An arginine on a loop of the target stands beside strands rich in hydrophobic side chains, and the binder lays its third helix against both. The target is a primosomal protein N' 3' DNA-binding domain-containing protein, and the binder is an 81-residue minibinder. Every structure and outcome here is a computed view of the interface, with nothing measured in a lab.

Target: MTGETTDRLVGERRERADLSVIPPAIAREEVDSGGAVGAVAYPYRIYEMSVTVPRRFFGGRTEAYVVGVDRTRRLAVRADTVPDPETRPVEDVLVVPAELSPSAADEKAREAVFGWCLRRFSMGNAPEISIESVVEADKLFWLAERPDGDAIVDSVRGSEQPLVE

Starting binder: MSLGDIDEEEVYIDEESRSAFKTRLREIIKEVRDYVRKNPGDEDGKELLRELEKYAKKPGNFALIWIIVPFLIFRFLRRKR

The predicted pose of the binder on its target:
């Protein structure tokens, strides 16, 4: 893998990169690890969206959604707030490339909101979905080495996942 | 900031995305297998291949599997330093 085209199989390894990141709630220094903590940066496009559901006698009702699209994993996650990205130097990081274009990510966000609306509302009318704002930022995950098994730490949520089951 | 304050409807992934991931994982495994063939003494490479192939056989939990794969590769690369 080293020094060959396979070195970039899943992304670009950098000793240091200046990245616009979702501010970590869990700093690299807070991660319990027997060795140096690594980082993986995933490209996110985060949306503030509004959904208007037509109503017979009262006009439309508008609901707000915050959606994060992981442009590499091609999935959308629901959130409660839009982040305020910070540009930071990040060391020992794997920078994962985006697979979705910005326009494809926009479509993914709309599809996600549409699906979530249909599960929560049994209205016969199609909702009107609008993008109100867009923010791009990398989401950091930490790689921790531990005696009981290596772990992935979500820098924003603080949740942990074993690397190997 | 929280991108993960999640109700029961937390994650959206469709079949196109699942298919793209399966294709990508097969490509990754092919490249790692070629690496192991060229470097038969690299025990870390063999371990990486075994773990990737294990995840390729698992149904479901796509969001989780997708985040693990780049980390397995990254850990392998860090060991080569």
């Amino acid at each position: 893998m080293t020094g060959e085209t396979t070195d970039r199989l899943v992304g670009e390894r950098r000793e240091r990169a200046d990245l616009s990141v979702i501010p970590p709630a869990i700093a690299r220094e807070e991660v319990d690890s027997g060795g140096a903590v690594g980082a993986v940066a995933y490209p996110y496009r985060i949306y503030e969206m509004s959904v208007t559901v037509p109503r017979r006698f009262f006009g439309g009702r508008t609901e707000a959604y915050v959606v994060g699209v992981d442009r590499t994993r091609r999935l959308a996650v629901r959130a409660d707030t839009v982040p305020d990205p910070e540009t930071r130097p990040v060391e020992d990081v794997l920078v994962v490339p985006a697979e979705l274009s910005p326009s494809a990510a926009d479509e993914k966000a709309r599809e996600a909101v549409f699906g979530w609306c249909l599960r929560r509302f049994s209205m016969g009318n199609a909702p009107e979905i609008s993008i109100e704002s867009v923010v791009e930022a990398d989401k950091l995950f930490w790689l921790a080495e531990r005696p009981d098994g290596d772990a992935i730490v979500d820098s924003v949520r603080g949740s942990e996942q074993p690397l190997v089951e | 900031m929280s991108l993960g304050d999640i109700d029961e409807e937390e994650v959206y992934i469709d079949e196109e995305s699942r298919s793209a991931f399966k294709t990508r994982l097969r490509e990754i495994i092919k490249e790692v297998r070629d690496y192991v063939r060229k470097n038969p003494g690299d025990e870390d490479g063999k371990e990486l291949l075994r773990e990737l192939e294990k995840y390729a056989k698992k149904p479901g939990n796509f969001a989780l599997i997708w985040i693990i794969v780049p980390f397995l590769i990254f850990r392998f690369l860090r060991r080569k330093r």

Each round mutates the binder and is compared with the baseline, the best design so far.

Q: Round 1 tries Tyr12Glu/Glu31Ile/Trp66Phe. Tyr12 pairs backbones with target Ala76 and lies against Lys108, Glu111, Ala112 and Trp116. Glu31 touches target Leu9, and Trp66 target Arg73. What happens?

A: Computed binding goes down. The new residues at 31 and 66 keep their partners, but Glu12 finds none. Losing the ring and its backbone pairing is the likeliest cost.

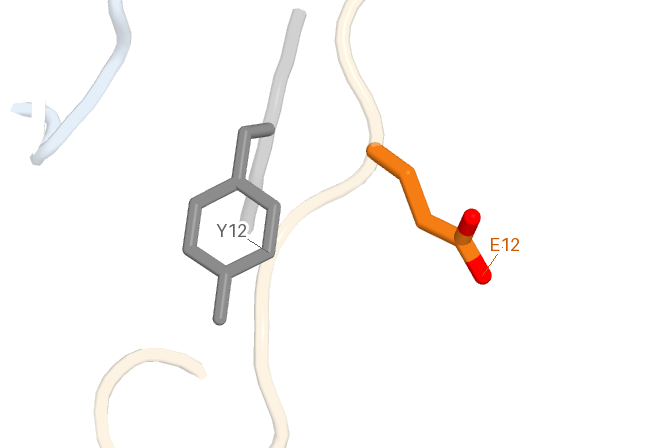
Tyr12Glu, with the old binder overlaid on the new pose, the old side chain gray and the new orange; target residues, blue in these close-ups, are too distant to appear. Here and below, any dashes link polar atoms that lie close in one sampled model; the text goes by what most predictions agree on, which may be fewer bonds.

Q: Round 2 brings Val11Phe/Arg78Gln/Lys80Ser. Val11 grazes the target around Leu75, Arg78 forms salt bridges with target Asp92 and Glu145, and Lys80 touches target Thr2. How does binding respond?

A: The modelled interaction gets much weaker. Phe11 settles on target Leu75 and Val77, but Ser80 loses contact and neutral Gln78 cannot form the bridges, which probably matters most.

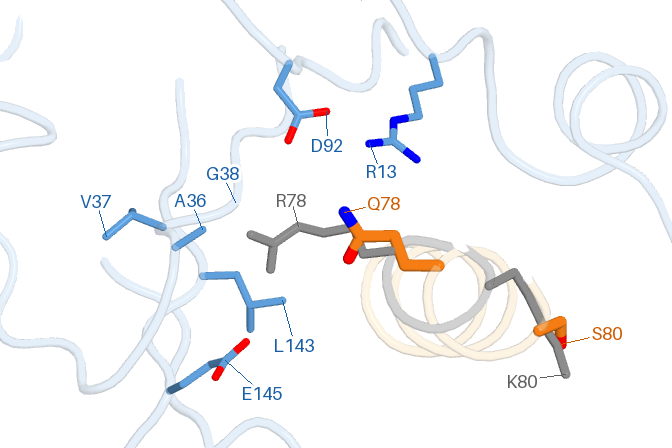
Arg78Gln and Lys80Ser near target Arg13, Asp92 and Glu145.

Q: What about Ser17Leu/Lys58Asn/Phe74Trp in round 3? Ser17 hydrogen-bonds to target Arg74 and Lys108, and Lys58 pairs with target Glu165. Phe74 fills a target pocket lined by Arg13, Gly38, Ala39, Val40, Asp92, Val93, Leu94 and Leu143.

A: The set is predicted to weaken binding greatly. The polar links at 17 and 58 vanish. Trp74 meets only target Val37, Gly38 and Leu143, perhaps too bulky to seat fully.

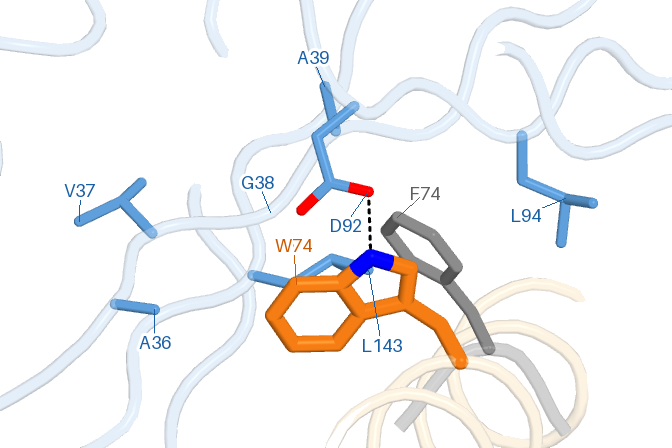
Phe74Trp beside target Val37, Gly38 and Leu143.

Q: Round 4 tests Ser17Asp/Phe71Tyr/Ile73Leu. Ser17 bonds to target Arg74 and Lys108, and Ile73 touches target Val10. Phe71 sits on target Val40, Phe141, Leu143, Ile152 and Leu163. Better or worse?

A: This is predicted to destabilize the complex. Asp17 gains salt bridges and Leu73 holds its contact. Tyr71, however, bonds to target Asp150 and leaves Val40, Phe141 and Ile152, suggesting that its hydroxyl draws the ring off the hydrophobic patch.

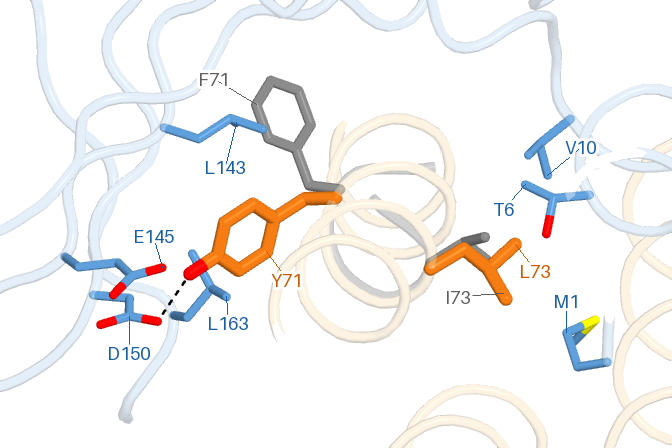
Phe71Tyr and Ile73Leu with target Val10, Leu143, Asp150 and Leu163.

Q: Round 5 makes Phe71Met alone, on that same hydrophobic patch. What does exchanging a ring for a chain do?

A: It is predicted to strengthen binding, and Phe71Met enters the baseline. Met71 keeps target Val40, Phe141, Leu143 and Ile152 and reaches Trp142. A flexible nonpolar chain may follow this surface better than a rigid ring.

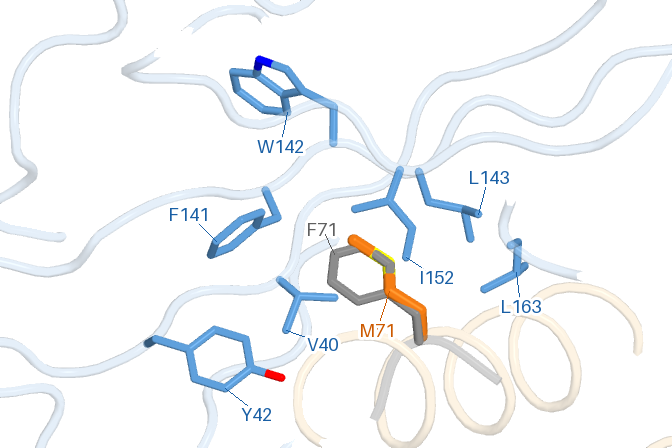
Phe71Met among target Val40, Phe141, Trp142 and Ile152.

Q: Round 6 combines Leu3Phe/Tyr35Phe/Phe74Asp. Leu3 rests on target Tyr44 and Val77, Tyr35 touches target Thr6, and Phe74 occupies its pocket. Which way does binding move?

A: The modelled interaction gets weaker. Phe3 spreads onto target Ile22, Ile46 and Pro83, and Phe35 shifts to target Thr2. Asp74 pairs with target Arg13 but gives up most of the pocket, probably a poor trade.

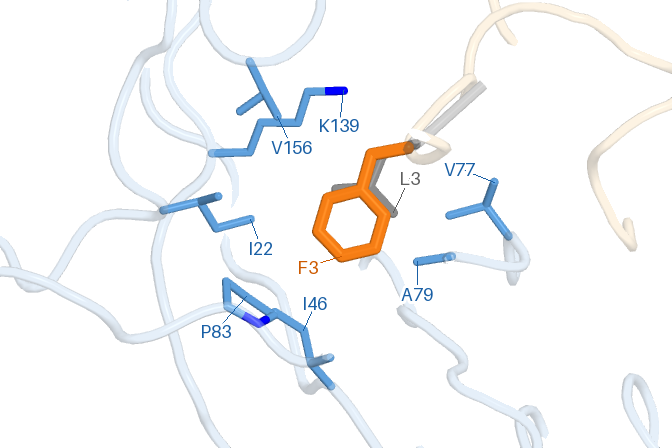
Leu3Phe near target Ile22, Ile46, Val77 and Pro83.

Q: In round 7, Glu16Asp shortens a first-helix residue that has no lasting target contact. Does it matter?

A: The mutation is predicted to be harmless, but no gain, so it is not kept. Asp16 has no partner either.

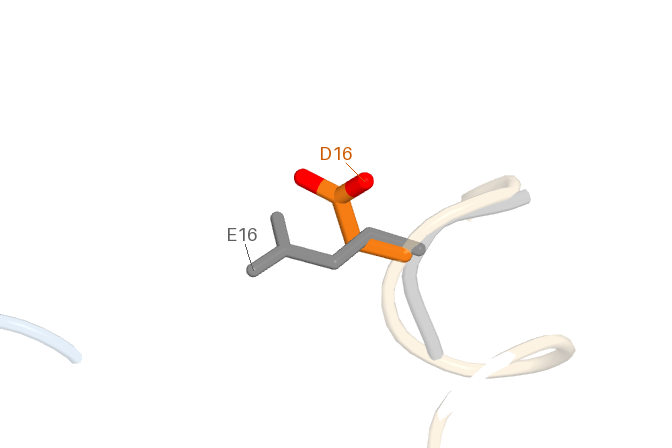
Glu16Asp, with no target residue close enough to draw.

Q: Round 8 tries Met1Glu/Met71Leu/Leu77Ala. Met1 touches target Pro83 and Val156, Met71 covers the hydrophobic patch, and Leu77 lies on target Thr6 and Asp7. What follows?

A: Computed binding holds about level, and the baseline stays. The backbone of Glu1 bonds to target Asp80, and Ala77 touches target Glu4 and Asp7. Leu71 retains target Val40, Leu143 and Ile152, so another aliphatic chain seems tolerable here.

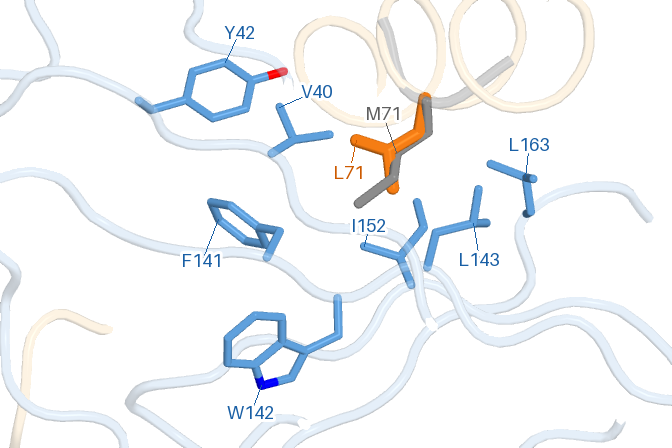
Met71Leu with target Val40, Leu143 and Ile152.

Q: How does Tyr12Ile/Asn39Leu/Arg78Lys fare in round 9? Tyr12 hydrogen-bonds to target Glu111, Asn39 has no steady partner, and Arg78 bridges target Asp92 and Glu145.

A: The combination is predicted to be harmful. Ile12 keeps the backbone pairing but loses target Lys108 and Glu111, while Leu39 stays unengaged. Lys78 holds target Glu145 without Asp92, so charge alone may not replace arginine's broad tip.

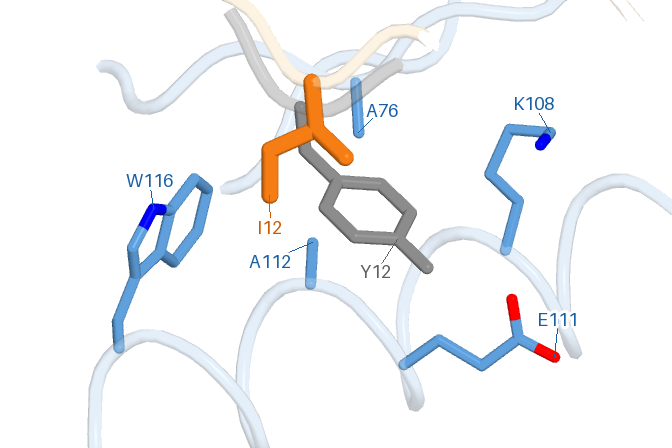
Tyr12Ile beside target Ala76, Glu111, Ala112 and Trp116.

Q: Round 10 introduces Ser2Asp/Glu10Asn/Ile68Lys. Each old residue only brushes the target: Ser2 near Asp80, Glu10 near Val77, and Ile68 near Ile152 and Leu163. What is the effect?

A: Computed binding goes up, and all three join the baseline. Asp2 pairs with target Arg157, while Lys68 pairs with target Glu165 and bonds to the backbone of Pro162. Asn10 remains marginal. The new salt bridges plausibly explain the gain, though no mutation is tested alone.

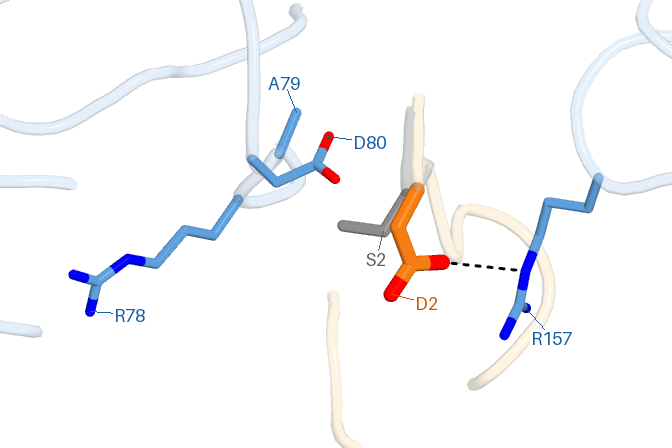
Ser2Asp near target Asp80 and Arg157.

Q: Round 11 applies Asp5Glu/Glu16Asp/Ile67Leu. Asp5 bonds to target Tyr44 and bridges Arg73 and Lys139, while Glu16 is free. Ile67 sits against target Tyr42, Arg73, Phe141 and Ile152. Do such conservative swaps register?

A: They are predicted to weaken binding. Glu5 keeps the bridges but loses close packing and a backbone bond to target Arg73, which Leu67 also leaves. Asp16 stays free. A looser fit around that arginine may be responsible.

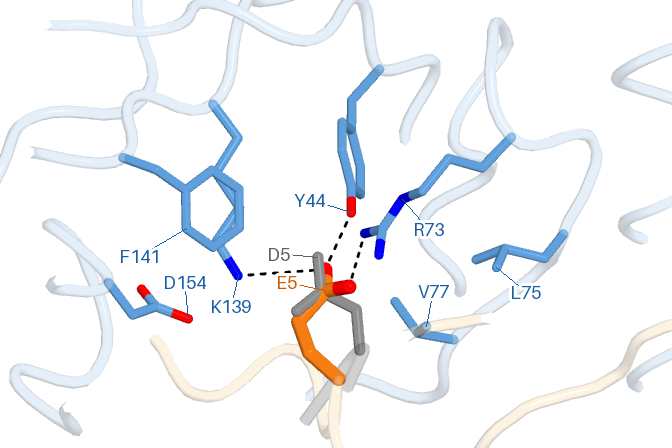
Asp5Glu with target Tyr44, Arg73 and Lys139.

Q: Round 12 tests Met1Gly/Gly4Asp/Glu16Asp. Met1 lies on target Ile22, Pro83 and Val156, Gly4 skims target Val77 and Arg157, and Glu16 has no partner. What changes?

A: The modelled interaction is much the same, and nothing is carried forward. Gly1 sheds its packing, Asp4 pairs with target Arg157, and Asp16 remains idle. These effects may cancel, or each may be small.

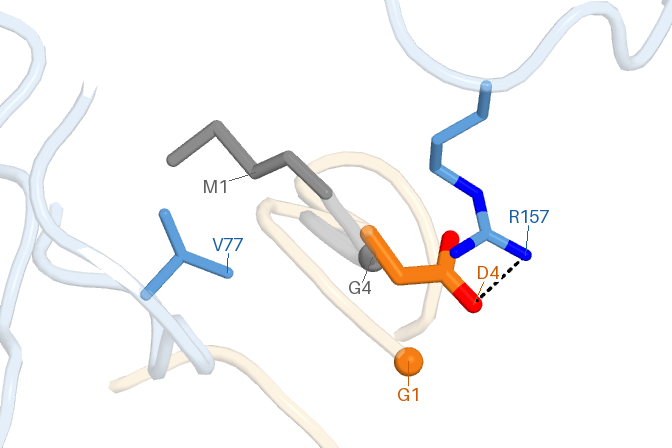
Met1Gly and Gly4Asp near target Val77 and Arg157, with the old binder overlaid on the new pose.

Q: Round 13 makes Asp14Glu/Phe74Ala/Arg75Thr. Asp14 pairs with target Lys108, and Phe74 fills its pocket. Arg75 lies across target Leu143 and Leu163 and bridges to Asp150. What is the result?

A: Computed binding goes down sharply. Glu14 preserves its bridge, but Ala74 and Thr75 scarcely reach the target. The emptied pocket and the lost arginine contacts probably share the blame.

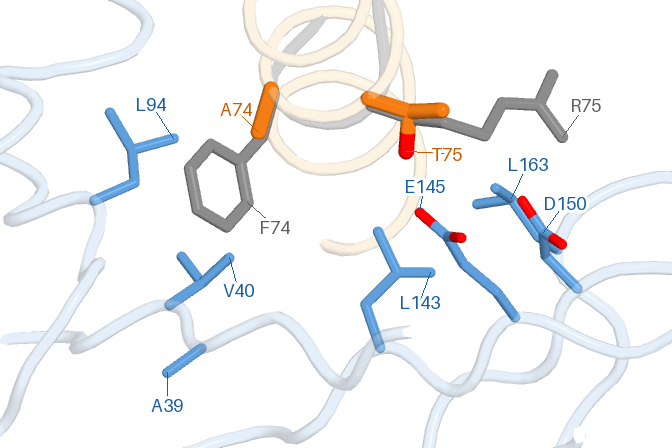
Phe74Ala and Arg75Thr facing target Val40, Leu94, Leu143 and Asp150.

Q: And Asp2Ala/Ile73Ala/Leu77Val in round 14? Asp2 links to target Asp80 and Arg157, Ile73 touches target Val10, and Leu77 meets target Thr6 and Arg13.

A: The trio is predicted to destabilize the complex. Ala73 still touches target Val10 and Val77 shifts to target Asp7, while Ala2 loses both links. The missing salt bridge is a plausible cause, though the smaller side chains may contribute.

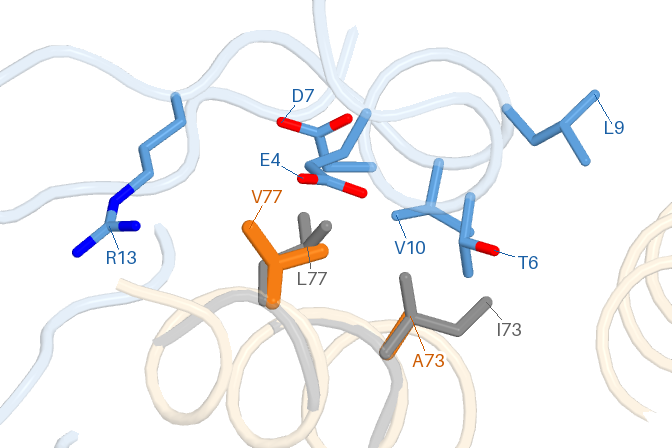
Leu77Val and Ile73Ala near target Thr6, Asp7, Val10 and Arg13.

Q: Round 15 joins Asp5Glu/Tyr12Met/Ile67Thr. Asp5 and Ile67 both touch target Arg73, and Tyr12 lies against the target helix bearing Lys108, Glu111 and Ala112. How does the complex fare?

A: The modelled interaction gets far weaker. Glu5 again loses the backbone bond, Met12 keeps only target Ala76 and Ala112, and Thr67 trades packing on target Tyr42 and Arg73 for hydrogen bonds. Several poorer fits probably add up.

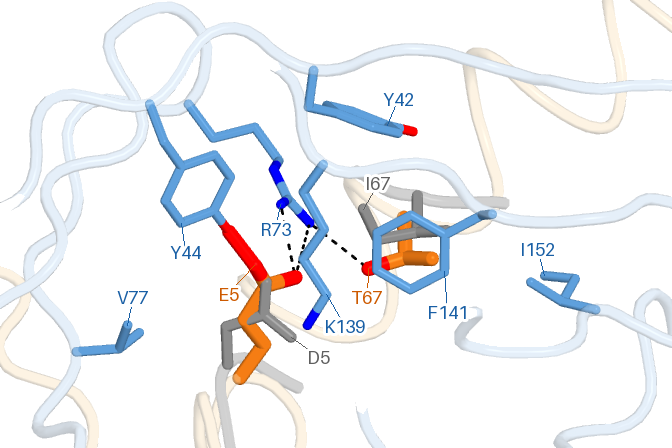
Asp5Glu and Ile67Thr around target Tyr42, Tyr44, Arg73 and Phe141.

Q: Round 16 repeats Glu16Asp alone on the current baseline, where Glu16 still lacks a partner. Is anything different?

A: Computed binding is essentially unchanged, and the baseline stands. Asp16 also makes no steady contact.

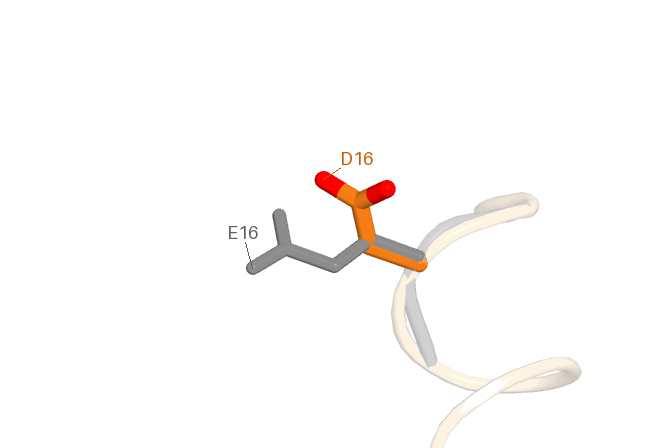
Glu16Asp, drawn with no target residue in range.

Q: Round 17 isolates Asp5Glu. Asp5 nestles among target Tyr44, Arg73, Val77 and Lys139. What does an extra methylene do?

A: It is predicted to be harmful. Glu5 retains the salt bridges and the hydrogen bond to target Tyr44, but loses the backbone bond to Arg73 and most of the packing. With charge unchanged, length is the likely problem, and it may have contributed in rounds 11 and 15.

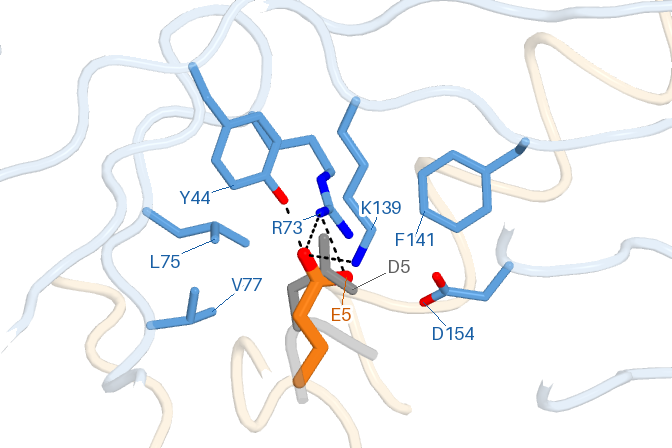
Asp5Glu among target Tyr44, Arg73, Val77 and Lys139.

Q: Round 18 isolates Met1Gly, removing the side chain that rests on target Ile22, Pro83 and Val156. What comes of it?

A: The mutation is predicted to be neutral and is not kept. Gly1 only skims the target, and binder Asp2 loses its bridge to target Arg157 while bonding differently to Asp80. The contacts do not explain why these losses cost so little.

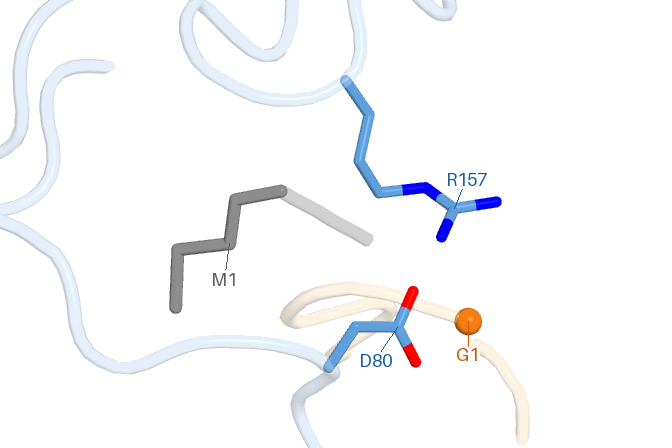
Met1Gly near target Asp80 and Arg157.

The best design carries Ser2Asp/Glu10Asn/Ile68Lys/Phe71Met. It is predicted to bind far more strongly than the starting binder, with a confidently modelled interface.

Final binder: MDLGDIDEENVYIDEESRSAFKTRLREIIKEVRDYVRKNPGDEDGKELLRELEKYAKKPGNFALIWIKVPMLIFRFLRRKR

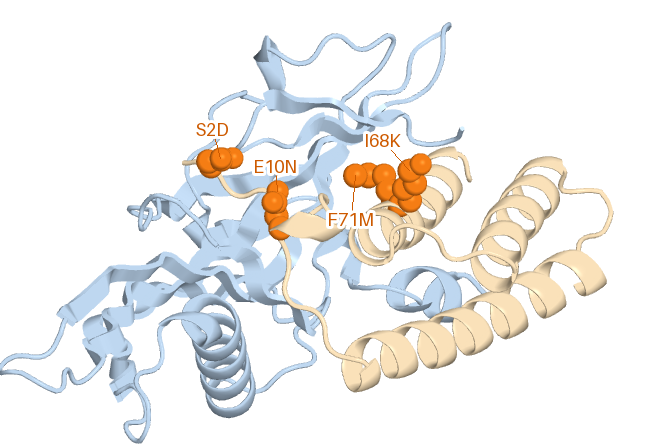
The final complex, with the target pale blue, the binder pale orange and the side chains that differ from the start as orange spheres.

Against this target, the predictions favor a third helix with a nonpolar core flanked by positive charges. Binder position 71 prefers methionine to phenylalanine on the patch around target Val40, Phe141 and Ile152. Designs fare best with Phe74 in the pocket by target Val40 and Leu94, and Ile67 against target Tyr42 and Arg73. Around them, Lys68 meets target Glu165, Arg75 meets target Asp150, and Arg78 spans target Asp92 and Glu145.

In the binder's opening loop, the predictions favor a short acid at 5 between target Arg73 and Lys139, tyrosine at 12 against the target helix, and possibly an acid at 2 near target Arg157. Binder positions 1 and 16 appear forgiving. They argue against lengthening Asp5, placing polar groups at 67, 71 or 74, resizing Phe74, and replacing Tyr12 or the arginines at 75 and 78. Only the preferences at 5 and for methionine at 71, and the tolerance at 1 and 16, rest on single mutations; the rest are inferred from combinations.